Client: An aspartate sits in a loop just beyond one of the target's helices, where serine, threonine and leucine side chains from the binder converge. The target is a helix-turn-helix transcriptional regulator from Hyphomicrobiales, and the design is a 91-residue minibinder.

Target sequence: MDIRQVIGANARALRLARGLTQAQVATRLGVDRAHVSALEQGQRNPTAISLAQIAAALEATVSDLVDEQSEHTIATRTTVPSSDSEK

Starting binder: SRLYLPPAARRRVALRFIRFLEEFLRRLRAIGAEELSIMYTRLAIYLLRTGEWDRLSARTRRRFLRAVEAAMKRHFPEMVGEFRRYRPYFQ

Predicted structure:
Amino acid sequence: MDIRQVIGANARALRLARGLTQAQVATRLGVDRAHVSALEQGQRNPTAISLAQIAAALEATVSDLVDEQSEHTIATRTTVPSSDSEK
Amino acid sequence: SRLYLPPAARRRVALRFIRFLEEFLRRLRAIGAEELSIMYTRLAIYLLRTGEWDRLSARTRRRFLRAVEAAMKRHFPEMVGEFRRYRPYFQ
């Protein structure tokens, strides 16, 4: 699975964990819903700056988007008191 | 596992590694190298600069370093020696 597919899968999982629709994420990003759908399917090749904006819209970090380690089943990132670690 | 450095030394080594990777990225772009090689290299630089590199799982850090090293071996093998001096601190 290439990095674009990893990003897409993590973006979808984070969105679902936040209870957000694709349209809500698109609004946060200033793009249409189809753009978010394509990103989640691994069909976009975003830059690192673009990934920072996507991460912010999902209330996450760029590392959350690119990390393929599945120990964070995606849902655990939405639990209240997610670590207050400084980032 | 990765080798330890005290925090101030680690920051200095990370800055040198970033500058090294930025030169590699410049060379990759100059030859029109593979899009994925450029993407892995750009992301590694970003994650190192923002301090997010250390939040990655060890599996993901090693995948990034393998991808960067593989591209370096293909296109600029003379850079591999220096890359391997950084790798133990960041894997």
């Amino acid at each position: 699975m290439d990095i674009r597919q990893v990003i897409g899968a993590n973006a979808r999982a984070l969105r679902l964990a936040r209870g957000l629709t694709q349209a809500q994420v698109a609004t946060r990003l200033g793009v249409d819903r189809a753009h978010v759908s394509a990103l989640e399917q691994g069909q976009r090749n975003p830059t690192a700056i673009s990934l920072a904006q996507i991460a912010a819209a999902l209330e996450a970090t760029v590392s959350d988007l690119v990390d393929e380690q599945s120990e964070h089943t995606i849902a655990t990132r939405t639990t209240v008191p997610s670590s207050d670690s400084e980032k | 596992s990765r080798l330890y450095l005290p925090p101030a030394a680690r920051r200095r080594v990370a800055l040198r590694f970033i500058r090294f990777l930025e030169e590699f990225l410049r060379r990759l772009r100059a030859i029109g190298a593979e899009e994925l090689s450029i993407m892995y290299t750009r992301l590694a630089i970003y994650l190192l600069r923002t301090g997010e590199w250390d939040r990655l799982s060890a599996r993901t850090r090693r995948r990034f370093l393998r991808a960067v090293e593989a591209a370096m071996k293909r296109h600029f093998p003379e850079m591999v020696g220096e890359f391997r001096r950084y790798r133990p601190y960041f894997q």

How do they fit together?

Consultant: Every structure and binding effect here is predicted, and none of these binders has been made or tested. That aspartate is target D67, which hydrogen-bonds to binder S57 and T60. The binder's second helix lies across a largely nonpolar patch that includes target I3, A48, L51 and V62. The following loop meets target S63, and the third helix reaches target V66 and E68.

Client: What happens with R to E at position 55 and R to K at position 63 of the binder?

Consultant: The pair is predicted to be tolerated, with no gain, so the starting design remains the current lead. Loop residue R55 only grazes the target, while E55 hydrogen-bonds to target S63. In the third helix, K63 preserves arginine's salt bridge to target E68 and its hydrogen bond to the backbone of target M1, as suits another long, positive side chain.

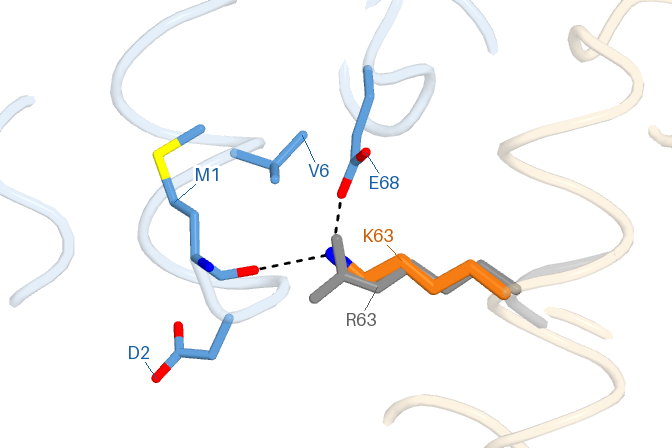
R to K at position 63 near target M1 and E68, with the old side chain gray, the new one orange and target residues blue. Here and below, any dashes link polar atoms that lie close in one sampled model; a bond that most other predictions lack is treated as absent in the text.

Client: And Y to F at position 46 with R to Y at position 55?

Consultant: This variant is predicted to be severely damaging. In the second helix, Y46 rests against target A48, A52 and V62, whereas F46 lacks the hydroxyl and no longer reaches A52. Position 55 stays peripheral. These small differences don't explain so large a drop, and neither change can be blamed alone.

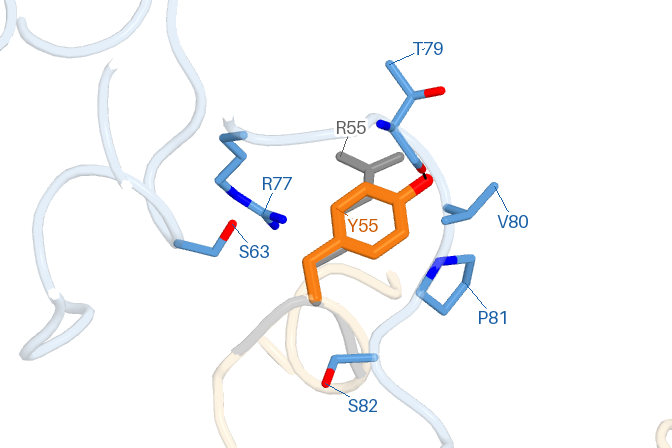
R to Y at position 55, with the old binder laid onto the new pose, beside target S63, R77, T79 and V80.

Client: What about L to I at position 43?

Consultant: That is predicted to be advantageous, and it becomes the current lead. This second-helix residue keeps its contact with target L51 and trades target A48 for V66. Isoleucine branches closer to the backbone than leucine, so the same nonpolar bulk may fit this patch better in a different shape.

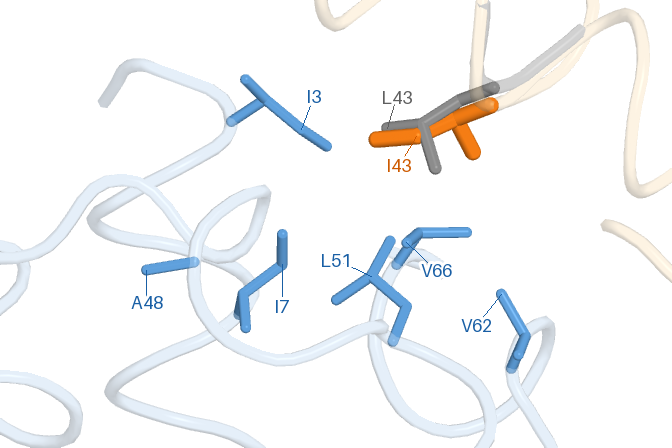
L to I at position 43 among target A48, L51, V62 and V66.

Client: How do Y to R at position 40 and R to H at position 63 fare?

Consultant: Together they are predicted to be damaging, and neither is kept. R40 still touches target I3, as the tyrosine does. H63 stays against target E68 but loses the salt bridge and the bond to the M1 backbone, and binder E35 comes away from target N45. Histidine's shorter reach and weaker charge may matter, though so might placing a charge beside I3.

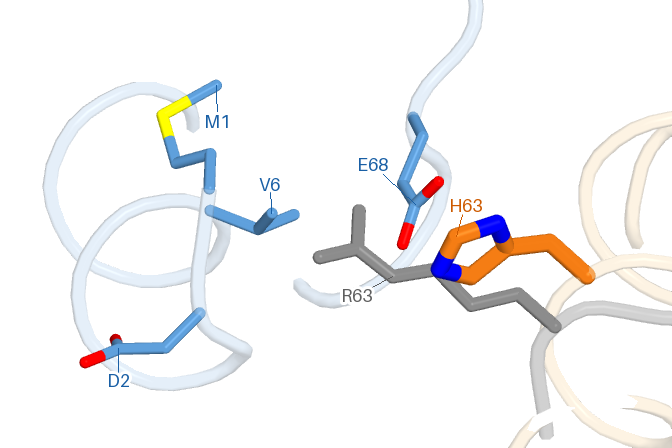
R to H at position 63 near target M1, D2 and E68.

Client: Suppose we take I to L at position 43 and L to N at position 47?

Consultant: The combination is predicted to be highly damaging. In the current lead, I43 meets target L51 and V66, and L47 meets target V62 and S63. The variant cannot be placed reliably, so there are no new contacts to read. Since the starting design docks with L43, the likelier problem is polar asparagine facing a nonpolar surface.

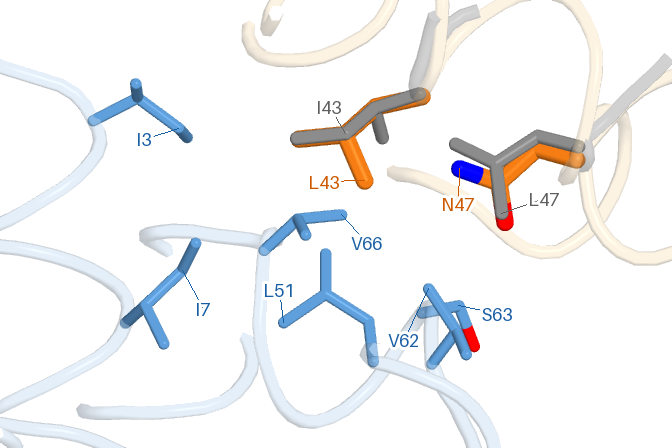
I to L at position 43 and L to N at position 47, with target L51, V62, S63 and V66.

Client: What does L to N at position 56 do?

Consultant: On this lead, it is predicted to be very damaging. Loop residue L56 lies against target S63 and D67. N56 still touches D67 and hydrogen-bonds to S63, while binder E35 loses its packing with target N45. The contacts offer no clear reason for the size of the penalty.

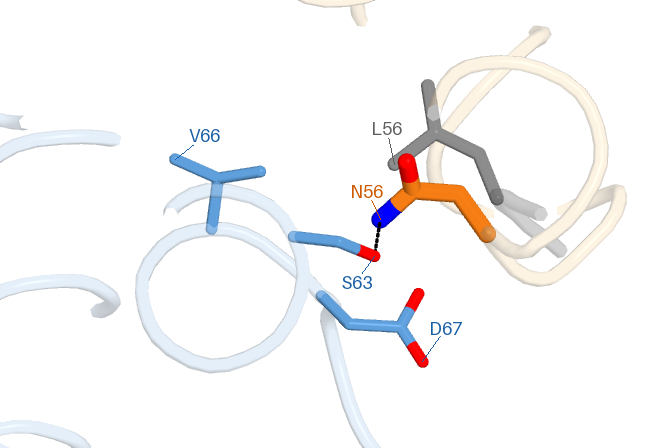
L to N at position 56 beside target S63, V66 and D67.

Client: And L to F at position 47?

Consultant: A strongly damaging effect is predicted. F47 keeps leucine's contacts with target V62 and S63 and adds V66. However, binder E52 loses its hydrogen bonds to the backbone of target V62 and S63, and binder Y46 leaves target A52. The larger ring may wedge its neighbours away from the surface.

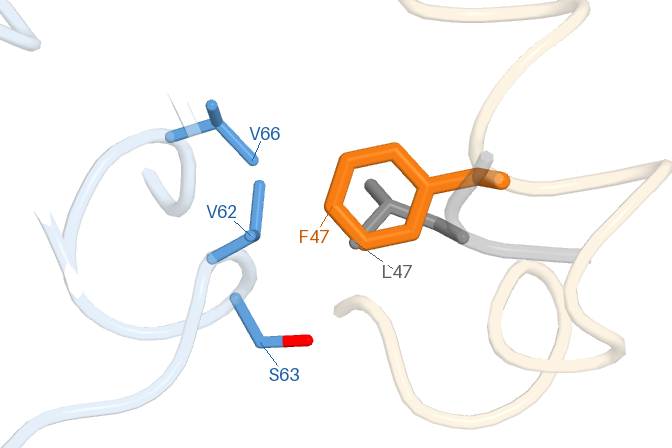
L to F at position 47 against target V62, S63 and V66.

Client: What comes of E to P at position 34 with R to D at position 42?

Consultant: They are predicted to be greatly advantageous, and both join I43 in the current lead. In the second helix, R42 leans on target T47, whereas D42 touches target A48 and hydrogen-bonds to its backbone. A48 lies at the start of a helix, where exposed backbone NH groups generally welcome a carboxylate. Binder I43 also gains A48, although E35 loses its bond to target N45 and M39 leaves target I3. Position 34 has no lasting contact either way, but proline could stiffen its loop, so the credit belongs to the pair.

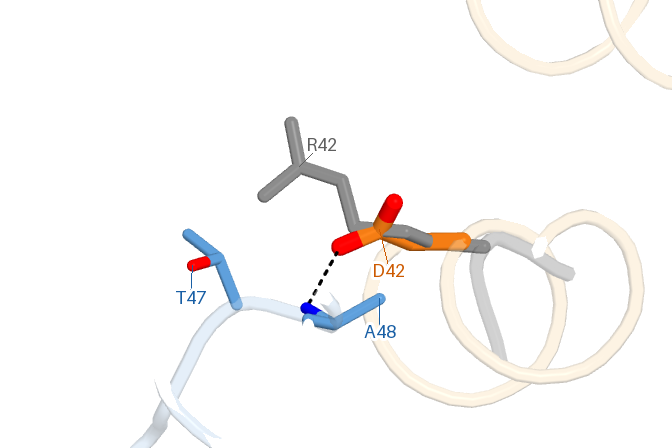
R to D at position 42 beside target T47 and A48.

Client: How about L to M at position 56?

Consultant: It is predicted to be tolerated, leaving the current lead in place. Methionine keeps leucine's contact with target S63 and gives up D67, which suggests that this position need not touch the aspartate.

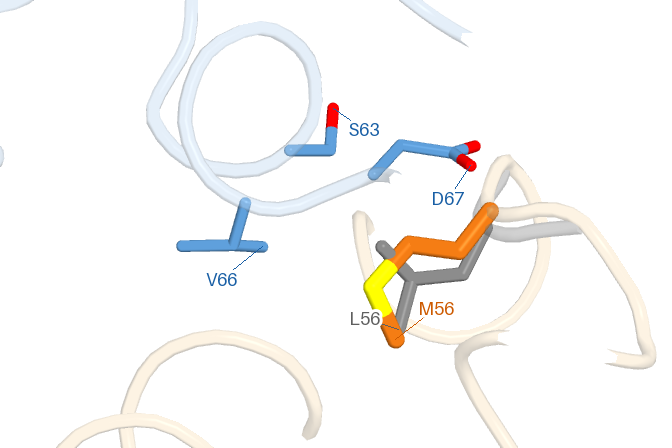
L to M at position 56 near target S63, V66 and D67.

Client: And R to I at position 55?

Consultant: The prediction is neutral, so R55 stays. Arginine only brushes target T61, S63, D64 and D67, and isoleucine just skims S63 and D67. There seems to be little interaction to lose.

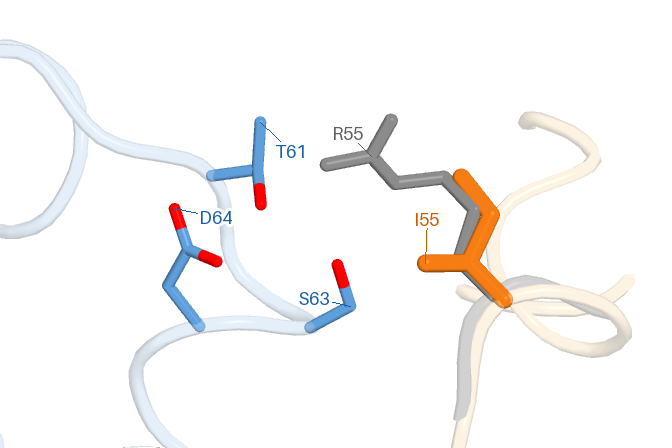
R to I at position 55 near target T61, S63 and D64.

Client: What of Y to E at position 46 plus F to I at position 64?

Consultant: That pairing is predicted to be severely damaging. E46 retains target A48 but loses A52 and V62. In the third helix, F64 covers target I3 and V66, while I64 makes no stable contact. Binder I43 also loses A48, and gains elsewhere, including a bond from binder E52 to target T61, don't compensate. Thinner nonpolar packing is a plausible cause, though each change's share is unknown.

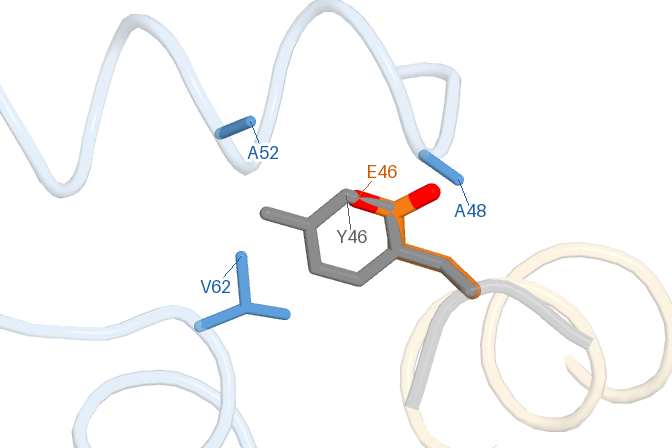
Y to E at position 46 facing target A48, A52 and V62.

Client: What follows from I to V at position 43 and Y to M at position 46?

Consultant: These are predicted to be damaging, and the current lead stands. V43 keeps target A48 and L51 and adds I3, which binder M39 also regains. M46 holds target A48 and V62 but not A52. A smaller side chain at 43 or a flexible one at 46 may fit less snugly, but the variant doesn't separate the two.

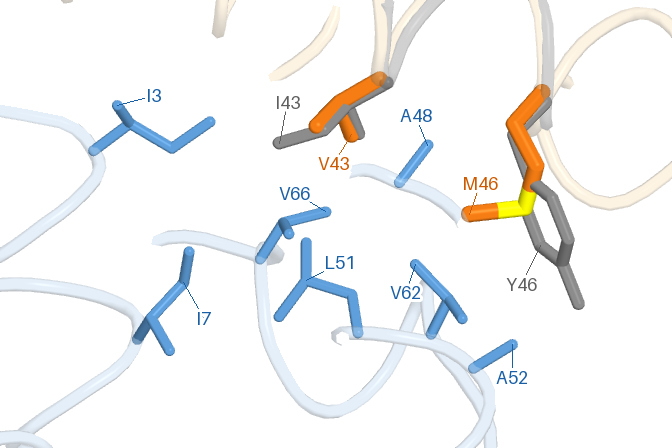
I to V at position 43 and Y to M at position 46 among target I3, A48, L51, A52 and V62.

Client: And D to Y at position 42?

Consultant: Tyrosine there is predicted to be damaging. It lies against target T47 and A48 and hydrogen-bonds to the backbone of P46 instead of A48. Binder I43 loses target A48, and M39 shifts from target P46 to I3. Apparently the new backbone bond and added bulk cannot replace what aspartate offers.

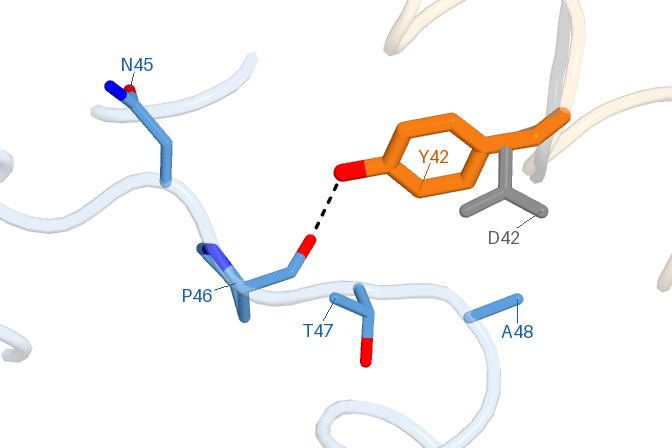
D to Y at position 42 beside target P46, T47 and A48.

Client: What does L to N at position 56 do now that the lead carries P34 and D42?

Consultant: Here it is predicted to be tolerated, though L56 is retained. Where leucine simply packs, N56 hydrogen-bonds to target D67 and to both the side chain and backbone of S63, while binder E52 loses its bond to the S63 side chain. The same change is predicted to be very damaging on the earlier lead, so context matters. The fuller hydrogen bonding may compensate this time.

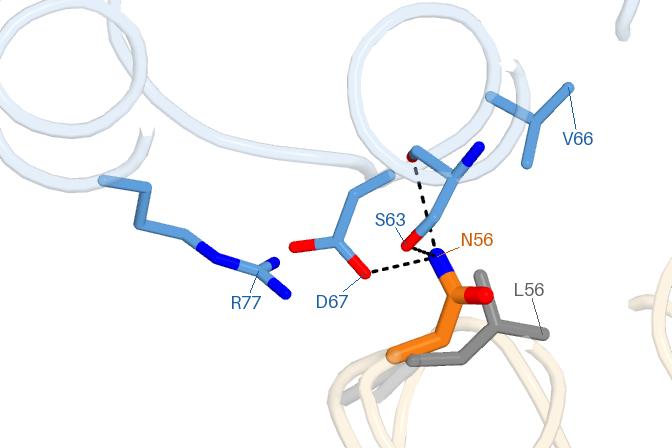
L to N at position 56 with target S63, V66, D67 and R77.

Client: How does R to A at position 55 compare?

Consultant: Alanine is predicted to be tolerated, without displacing the current lead. Like arginine, it makes only glancing contact with target S63 and D67. Removing most of the side chain has little effect, so its length and charge appear dispensable.

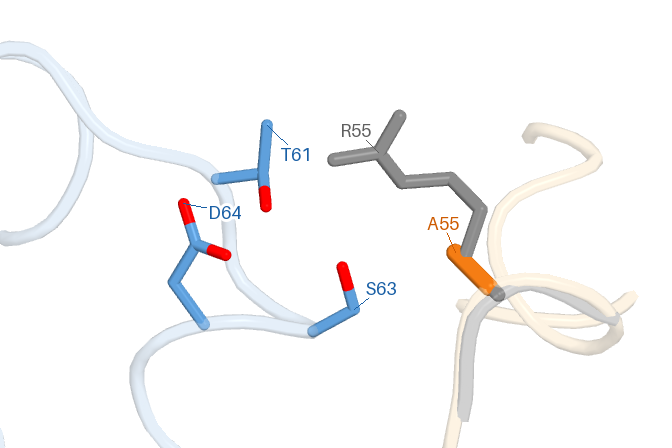
R to A at position 55 near target T61, S63 and D64.

Client: And L to M at position 36 with R to M at position 59?

Consultant: No real difference is predicted, and neither is carried forward. In the second helix, M36 touches target D2 and R4 just as leucine does. In the third, M59 exchanges arginine's salt bridge with target E68 for contact with Q69. That bridge may be expendable because binder R63 also pairs with E68.

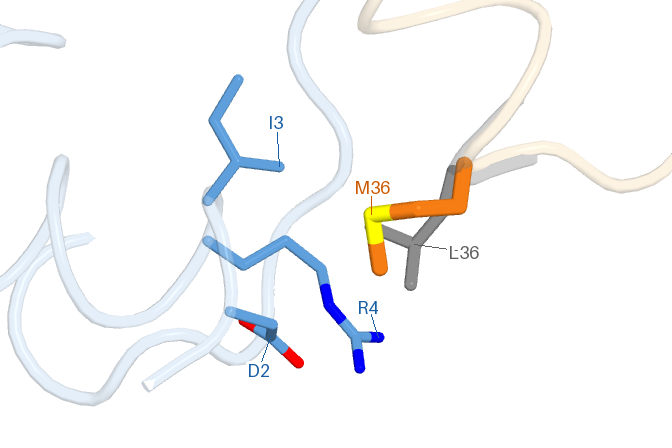
L to M at position 36 beside target D2, I3 and R4.

Client: What about D to V at position 42?

Consultant: This is predicted to be strongly damaging. Valine still touches target A48, but its side chain cannot hydrogen-bond to the backbone. Binder I43 moves from target A48 to V66, and L36 loses target D2. Together with the tyrosine result, this suggests that aspartate's bond to A48 helps seat the second helix.

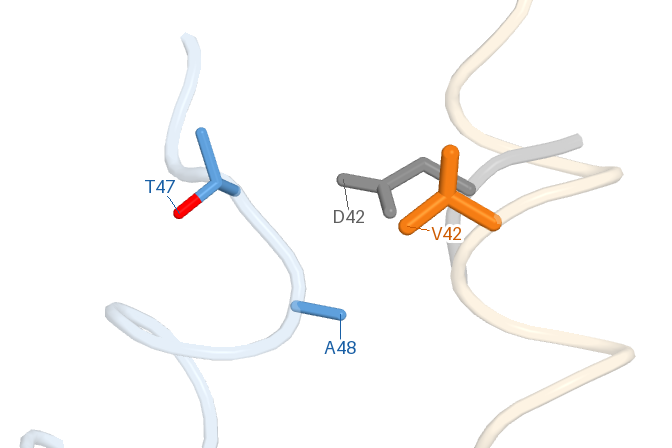
D to V at position 42 beside target T47 and A48.

Client: And Y to H at position 46?

Consultant: Histidine is predicted to be tolerated, and Y46 stays. H46 keeps target A48 and V62 while losing A52, so that loss alone is unlikely to explain the other results at this position. Histidine and tyrosine both offer a flat ring with a polar group, which may be what suits the spot.

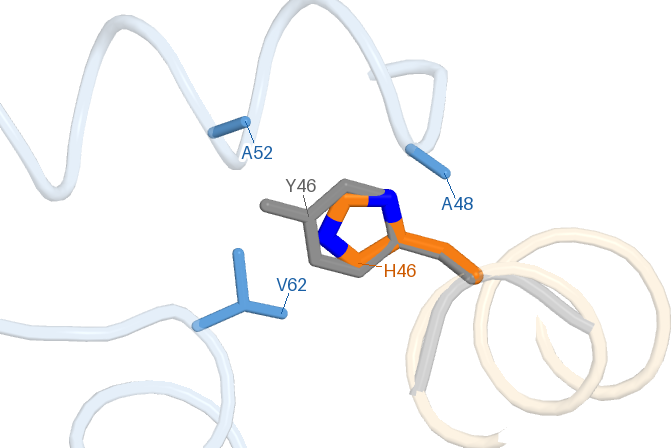
Y to H at position 46 facing target A48, A52 and V62.

Client: What happens with A to E at position 30 and L to Q at position 36?

Consultant: The variant is predicted to be tolerated but no better, so it isn't adopted. Position 30, in the first helix, has no persistent target contact with either residue. Q36 only skirts target D2, I3 and R4, suggesting that leucine's closer packing against D2 and R4 contributes little.

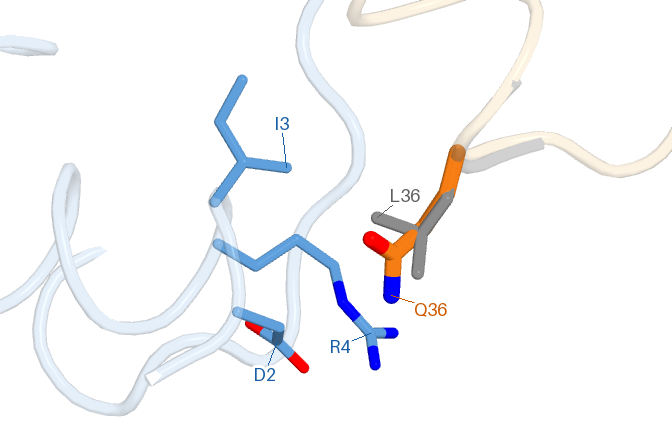
L to Q at position 36 near target D2, I3 and R4.

Client: Which design comes out best overall?

Consultant: The one with E to P at position 34, R to D at position 42 and L to I at position 43. It is predicted to be far better than the start, and its interface is modelled with confidence.

Final binder: SRLYLPPAARRRVALRFIRFLEEFLRRLRAIGAPELSIMYTDIAIYLLRTGEWDRLSARTRRRFLRAVEAAMKRHFPEMVGEFRRYRPYFQ

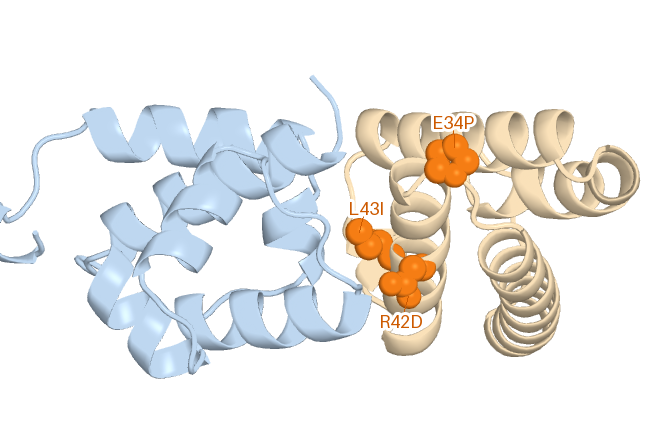
The whole final complex, with the target pale blue, the binder pale orange and the side chains that differ from the start as orange spheres.

Client: So what does this target want from a binder?

Consultant: The predictions favor a second helix with aspartate at 42 to bond with the backbone of target A48, isoleucine at 43 against A48 and L51, tyrosine or histidine at 46, and leucine at 47 against V62. The best design also keeps binder E52 bonded to the backbone of target V62 and S63, and binder S57 and T60 bonded to target D67, though no variant changes them. A long, positive side chain at 63 for target E68 and a large nonpolar one at 64 for target I3 and V66 look useful, on the evidence of paired changes only.

Binder positions 30, 36 and 59 appear more permissive. So does 55, although tyrosine there belongs to a damaging pair, while tolerance at 56 depends on the rest of the design. The predictions argue against valine or tyrosine at 42, a bulky ring or probably a small polar residue at 47, and removing the rings at 46 and 64 together.